User: A lone arginine sits among the acidic side chains of a site on 4a-hydroxytetrahydrobiopterin dehydratase from Sphingomonas. What does this surface want from a nanobody?

Target: MDIPDGWAASADGKAIDKSFAFADFSEAFGFLTRVAMHAEKIDHHPEFTSVWNKVDFRLTSHDASGVTDRDAALARAIDKLAGQ

Starting binder: EVQLQESGGGLVQAGGSLRLSCAASGRISDIARMGWFRQAPGKEREFVAEIIWIGGRKYYADSVKGRFTISRDNAKNTVYLQMNSLKPEDTAVYYCAAKLWFARDYDYWGQGTQVTVSS

Modelled complex:
């Protein structure tokens, strides 16, 4: 399974993590809204922390107790949404 | 820069408890996560627990779930590790560490504090 650039293994080894920053809260929240819509469409949802202009993600597949191709796919979608 | 200082290590009998503390200073606003790691003699350093600095979500290694609790005191910029039901295999040097926003790894580490659990 290929983990996208910029995503790192979590400290417990069960997830992949990445942080993003935006110009302000409005941009960060707009980005999160688009991520949420995509996550619902594919039925695979991230954990995240949103603080002002920053968002931190943790992606894992609870039914597998670890990282799967679904997490890698969501990671690629998140990267695309952040860059667009 | 972030500086971390651990305290609270010592000798304890199996079944006992200890509480470790990690005081953070410097550029605290840059911290995204705090964690505890441990290293036993002759072994690689291993993950113990992690707390997301804002919001306080917590993660644990399987070997300590139900026995250890990580927590934070925002007023003191201090993270704790409450260790209950200690076993001889918990014997190690325990390190506090900080991961900053956008870092790939934990880059800031304390000096370590020895925990010894006797049978």
């Amino acid at each position: 399974m290929d983990i996208p650039d910029g995503w790192a293994a979590s400290a417990d080894g069960k997830a992949i993590d990445k942080s993003f920053a935006f110009a302000d809260f409005s941009e960060a929240f707009g980005f999160l809204t688009r991520v949420a819509m995509h996550a619902e469409k594919i039925d695979h949802h991230p954990e995240f922390t949103s603080v002002w202009n920053k968002v931190d993600f943790r992606l894992t597949s609870h039914d597998a107790s670890g990282v799967t191709d679904r997490d890698a796919a969501l990671a690629r979608a998140i990267d695309k949404l952040a860059g667009q | 820069e972030v500086q971390l200082q651990e305290s609270g290590g010592g000798l304890v009998q199996a079944g006992g408890s200890l509480r470790l503390s990690c005081a953070a200073s410097g550029r605290i606003s840059d911290i995204a996560r705090m964690g505890w790691f441990r290293q036993a003699p002759g072994k690689e350093r291993e993950f113990v627990a992690e707390i997301i600095w804002i919001g306080g979500r917590k993660y644990y290694a399987d070997s300590v779930k139900g026995r250890f609790t990580i927590s934070r005191d925002n007023a003191k910029n201090t993270v704790y590790l409450q260790m209950n039901s200690l076993k001889p295999e918990d014997t190690a040097v325990y390190y506090c560490a900080a991961k900053l926003w956008f870092a790939r790894d934990y880059d800031y580490w304390g000096q370590g504090t020895q925990v010894t659990v006797s049978s």

Model: The structures and binding effects here are all computed, with nothing measured. That arginine is the target's R58, on a face of strands bordered by loops. Numbering runs sequentially along each chain rather than by an antibody scheme.

User: What does W101R do in the binder's CDR3?

Model: Computed binding goes down. The tryptophan lies against target S19, K54, V55 and D56, while the arginine mutant has no reliable placement. A flexible, charged chain probably cannot substitute for the broad ring.

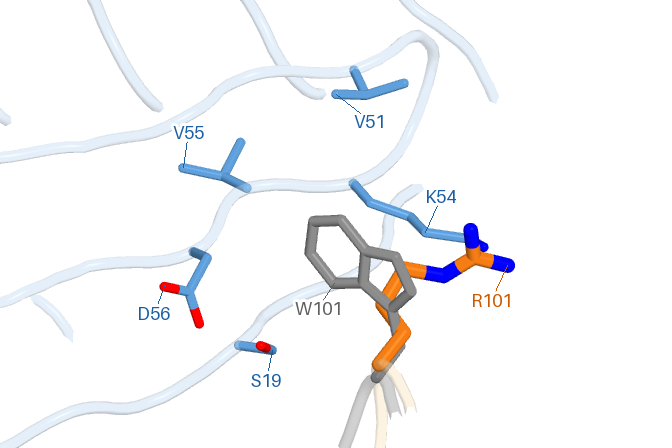
W101R overlaid on the earlier pose, with the old side chain gray, the new one orange, and target S19, V51, K54, V55 and D56 blue. In every panel, a dashed line is a polar contact in that particular model; the discussion ignores those that don't recur across predictions.

User: And Y106Q, in the same loop?

Model: It is predicted to be harmful. The tyrosine only grazes target A11, yet with glutamine the binding arrangement becomes uncertain. So light a contact does not explain the loss.

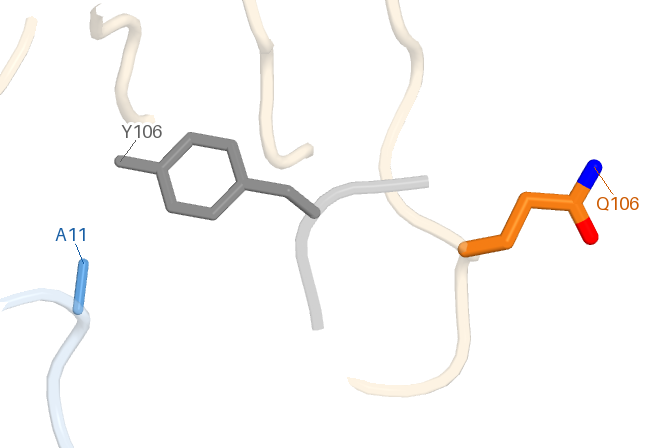
Y106Q overlaid on the earlier pose, beside target A11.

User: How about F102I, also in CDR3?

Model: This lowers computed binding. Phenylalanine rests on target S19, F20, A21 and K54, and the mutant cannot be placed with confidence. Isoleucine is also hydrophobic, so the flat ring's shape may matter.

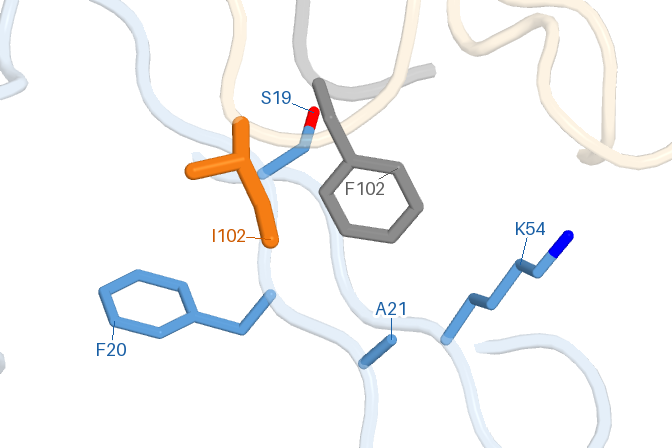
F102I with target S19, F20, A21 and K54.

User: What happens with Y59F in CDR2?

Model: Computed binding falls. Tyrosine hydrogen-bonds to target E47 and leans on R58. Phenylalanine lacks the hydroxyl for that bond, a plausible reason why the mutant finds no dependable pose.

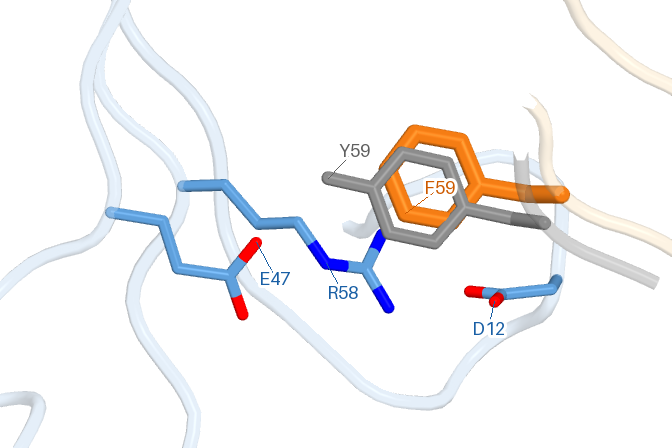
Y59F with target D12, E47 and R58.

User: What about R104V in CDR3?

Model: It is predicted to be harmless but no gain, so the start remains the running best. Arginine brushes target G6, W7 and A8, and valine only A8. Binder E50 gains a salt bridge to target R58 and binder W101 reaches target V51, without net benefit.

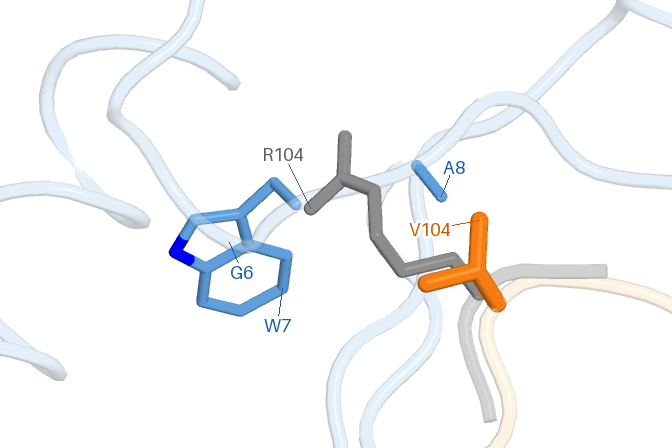
R104V with target G6, W7 and A8.

User: And R57A in CDR2?

Model: Computed binding goes up, making this the running best. Alanine gives up arginine's salt bridge to target E47 and has no lasting contact, while binder W101 gains packing on target V51. Perhaps the bridge does not repay the cost of immobilizing a long side chain and stripping away its water.

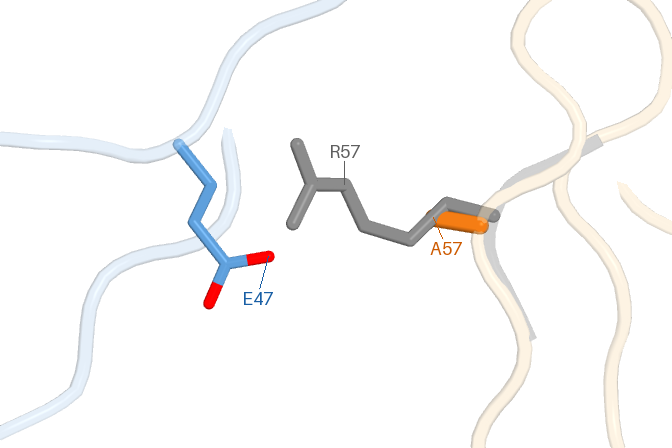
R57A with target E47.

User: With R57A carried forward, what does Y59R do?

Model: The replacement is predicted to be harmful. Arginine still lies against target R58, but brings a like charge close and loses the hydrogen bond to E47. These costs, along with binder R33's lost packing on target D17, seem to outweigh a new bridge from binder E50 to target R58.

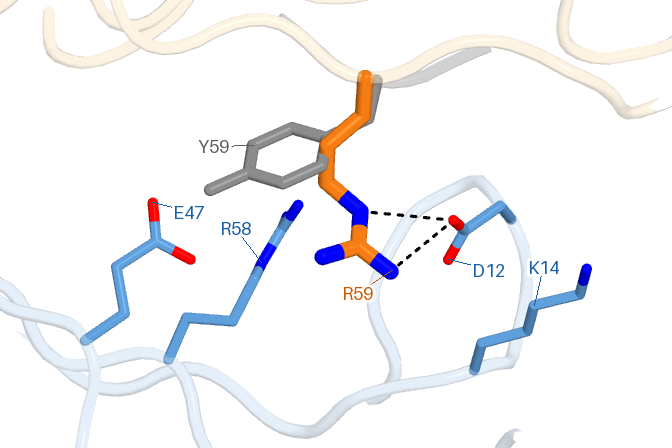
Y59R with target D12, K14, E47 and R58.

User: How does Y106L fare?

Model: Computed binding drops sharply. Tyrosine's glancing contact with target A11 gives way to an uncertain pose. As neither glutamine nor leucine substitutes, the ring may support CDR3's shape, though the contacts do not show this.

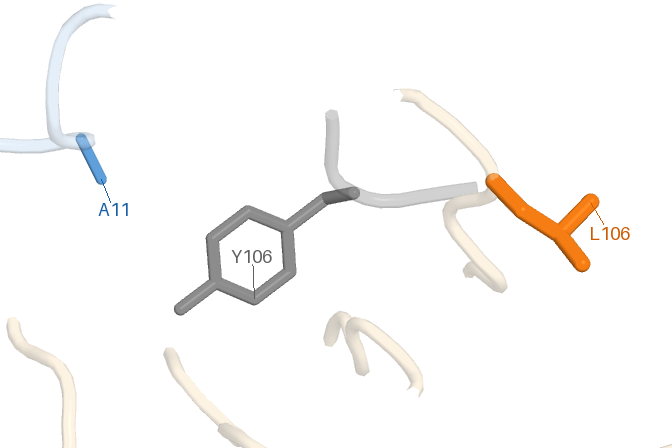
Y106L overlaid on the earlier pose, beside target A11.

User: What about W101H?

Model: It is predicted to be very harmful. Tryptophan now spans target S19, V51, K54, V55 and D56, and the histidine mutant has no trustworthy placement. Its smaller, more polar ring probably covers too little.

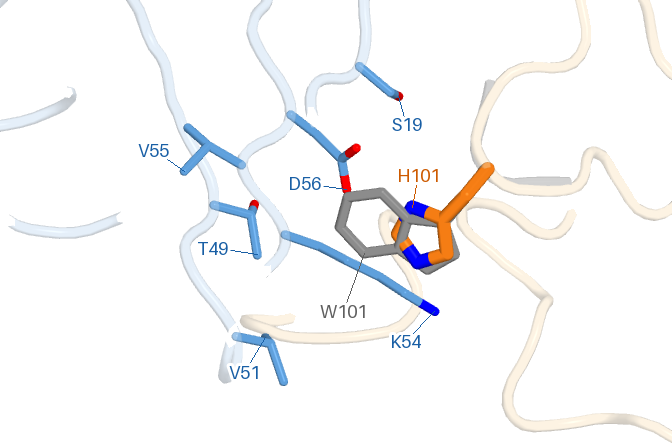
W101H with target S19, T49, V51, K54, V55 and D56.

User: And F102E?

Model: Computed binding goes down. Glutamate could in principle pair with target K54, but no convincing pose emerges. A carboxylate likely makes a poor substitute for a ring lying across target S19, F20 and A21.

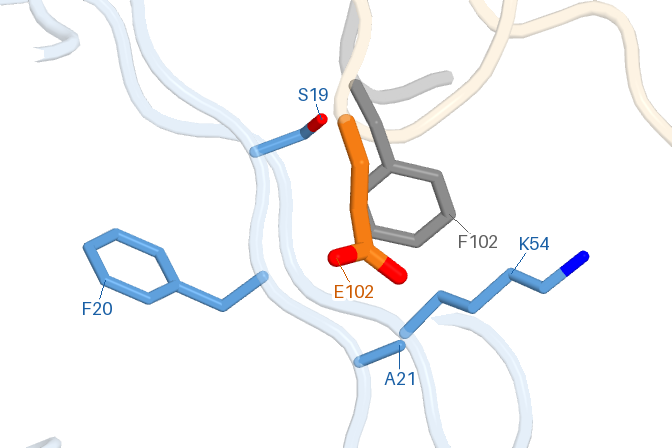
F102E with target S19, F20, A21 and K54.

User: What does E50Y do in CDR2?

Model: It sends computed binding far down. Glutamate only skims target A11 in the running best, and the mutant's placement is unresolved. Tyrosine may crowd the interface or remove useful negative charge near target R58.

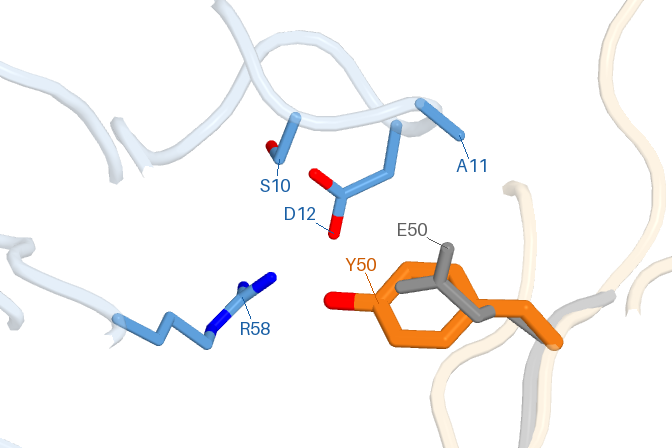
E50Y overlaid on the earlier pose, with target S10, A11, D12 and R58.

User: How about F102W?

Model: This is predicted to be strongly harmful. Phenylalanine's fit against target S19, F20, A21 and K54 is replaced by no reliable arrangement. Being aromatic is apparently not enough, and the larger ring may not fit.

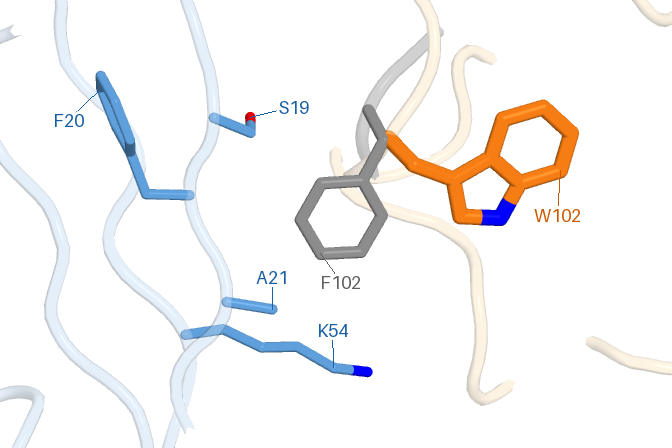
F102W with target S19, F20, A21 and K54.

User: And R104M?

Model: Computed binding holds about level, and the replacement is not kept. Arginine rests on target A8, methionine adds G6, and binder E50 gains the bridge to target R58. Together with valine, this suggests a tolerant position whose charge is dispensable.

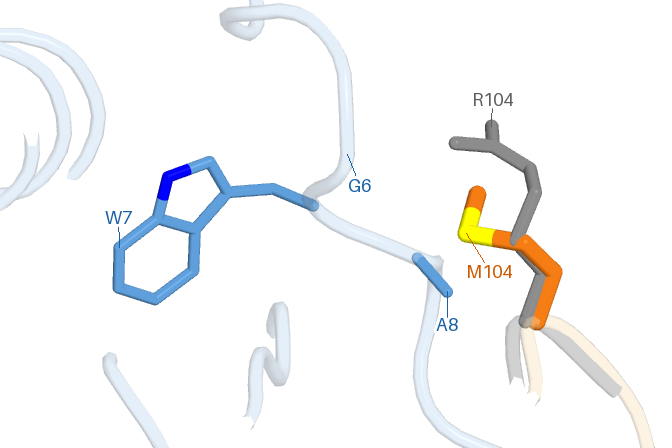
R104M with target G6, W7 and A8.

User: What happens with Y59D?

Model: Computed binding declines. Aspartate forms a salt bridge with target R58, as does binder E50, but it sits near the negative target D12 and loses the bond to E47. Binder R33 also stops packing against target D17. Matching one charge seems not to replace tyrosine's ring and hydroxyl.

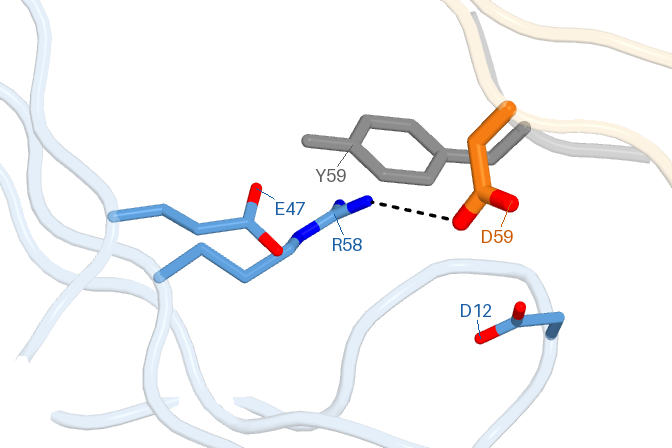
Y59D with target D12, E47 and R58.

User: What about A32L in CDR1?

Model: It is predicted to be very helpful, and joins R57A in the running best. Alanine has no steady contact, whereas leucine reaches target D56. Binder W101 gains packing on target T49 and binder F102 a backbone hydrogen bond to target S19, although binder R33 loses its packing on target D17. Leucine may fill a gap and help seat CDR3.

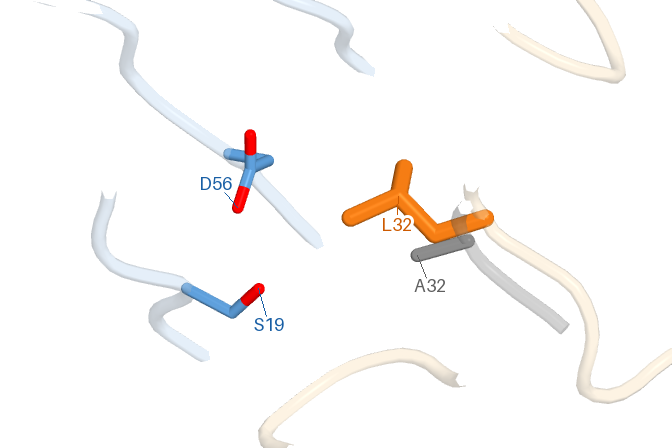
A32L with target S19 and D56.

User: On that background, what does W101Q do?

Model: Computed binding falls steeply. Tryptophan covers target T49, V51, K54, V55 and D56, while glutamine leaves the pose in doubt. Like arginine and histidine, it probably offers too little flat, nonpolar surface.

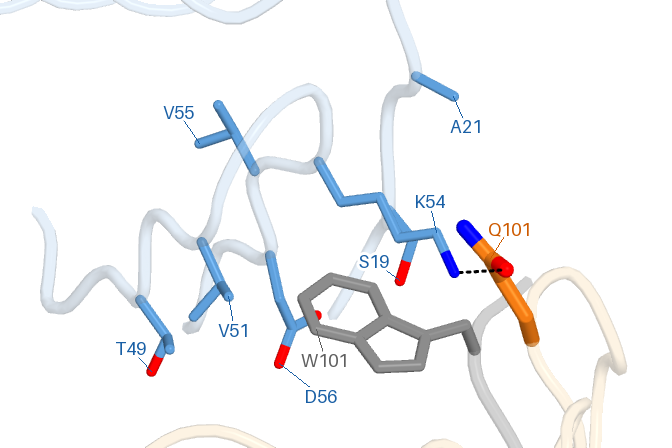
W101Q with target S19, A21, T49, V51, K54, V55 and D56.

User: And F102R?

Model: The prediction is that it is very harmful. Arginine merely grazes target S19, F20 and A21, losing the close packing, the contact with K54 and the backbone bond to S19. That bond may depend on a well-fitting side chain holding the loop in place.

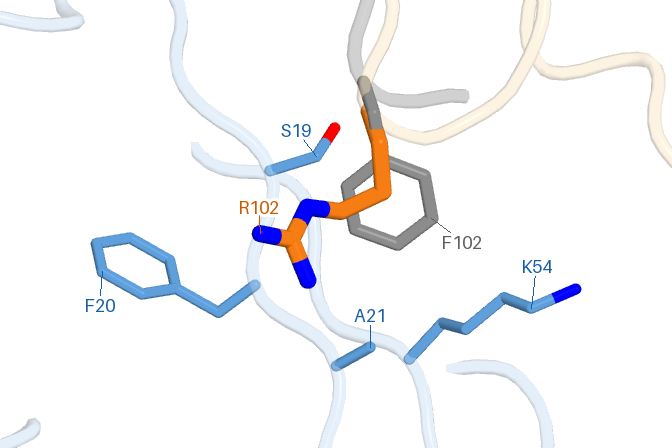
F102R with target S19, F20, A21 and K54.

User: How does I52V fare in CDR2?

Model: Computed binding goes up greatly, and the replacement is kept. Both side chains sit against target T49, so the contacts do not explain the gain. The slightly smaller valine might let the surfaces settle together more easily.

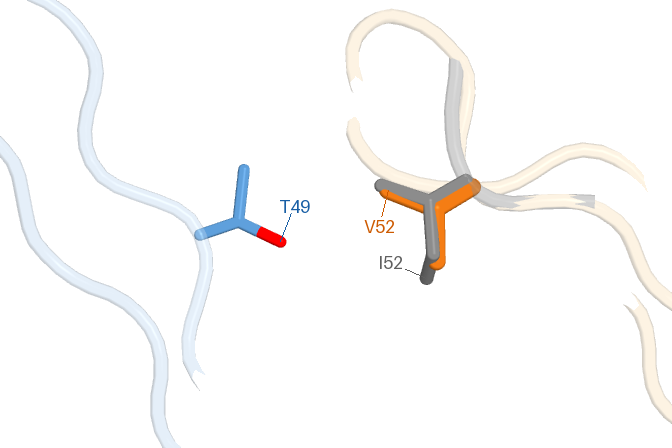
I52V with target T49.

User: Which design is best overall?

Model: A32L+I52V+R57A, which has computed binding far above the start and a confidently predicted interface.

Its sequence: EVQLQESGGGLVQAGGSLRLSCAASGRISDILRMGWFRQAPGKEREFVAEIVWIGGAKYYADSVKGRFTISRDNAKNTVYLQMNSLKPEDTAVYYCAAKLWFARDYDYWGQGTQVTVSS

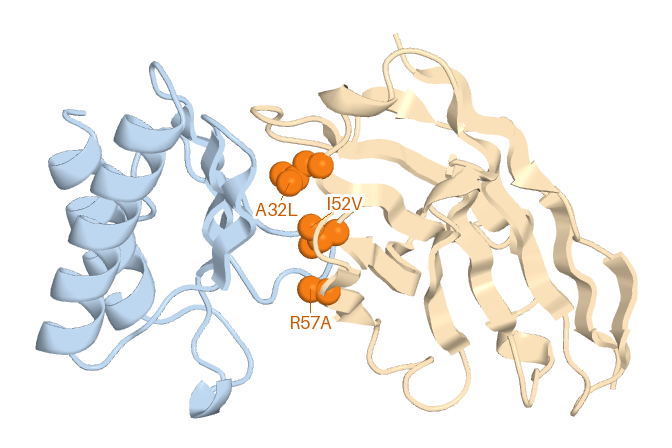
The final complex, with the target pale blue, the binder pale orange and the side chains of A32L+I52V+R57A as orange spheres.

User: So what does this target want from a binder?

Model: The predictions favor particular aromatic side chains against its strands: binder W101 over target T49, V51 and K54 through D56, binder F102 along target S19 through A21, and binder Y59 bonding to target E47 while resting on R58. Around these, they favor leucine at binder position 32, valine at 52, alanine at 57 and tyrosine at 106, while 104 tolerates valine or methionine.

In the final model, binder E50 pairs with target R58, binder R33 with target D17 and D56, binder K99 with target D17, and binder D62 with target K14. The binder's framework F37 and F47 cover target A11. Of these binder positions, only E50 is probed by a replacement.

The predictions argue against resizing or charging the rings at 101 and 102, replacing the tyrosines at 59 and 106, or putting a bulky ring at 50. They appear to reward close fit more than extra salt bridges.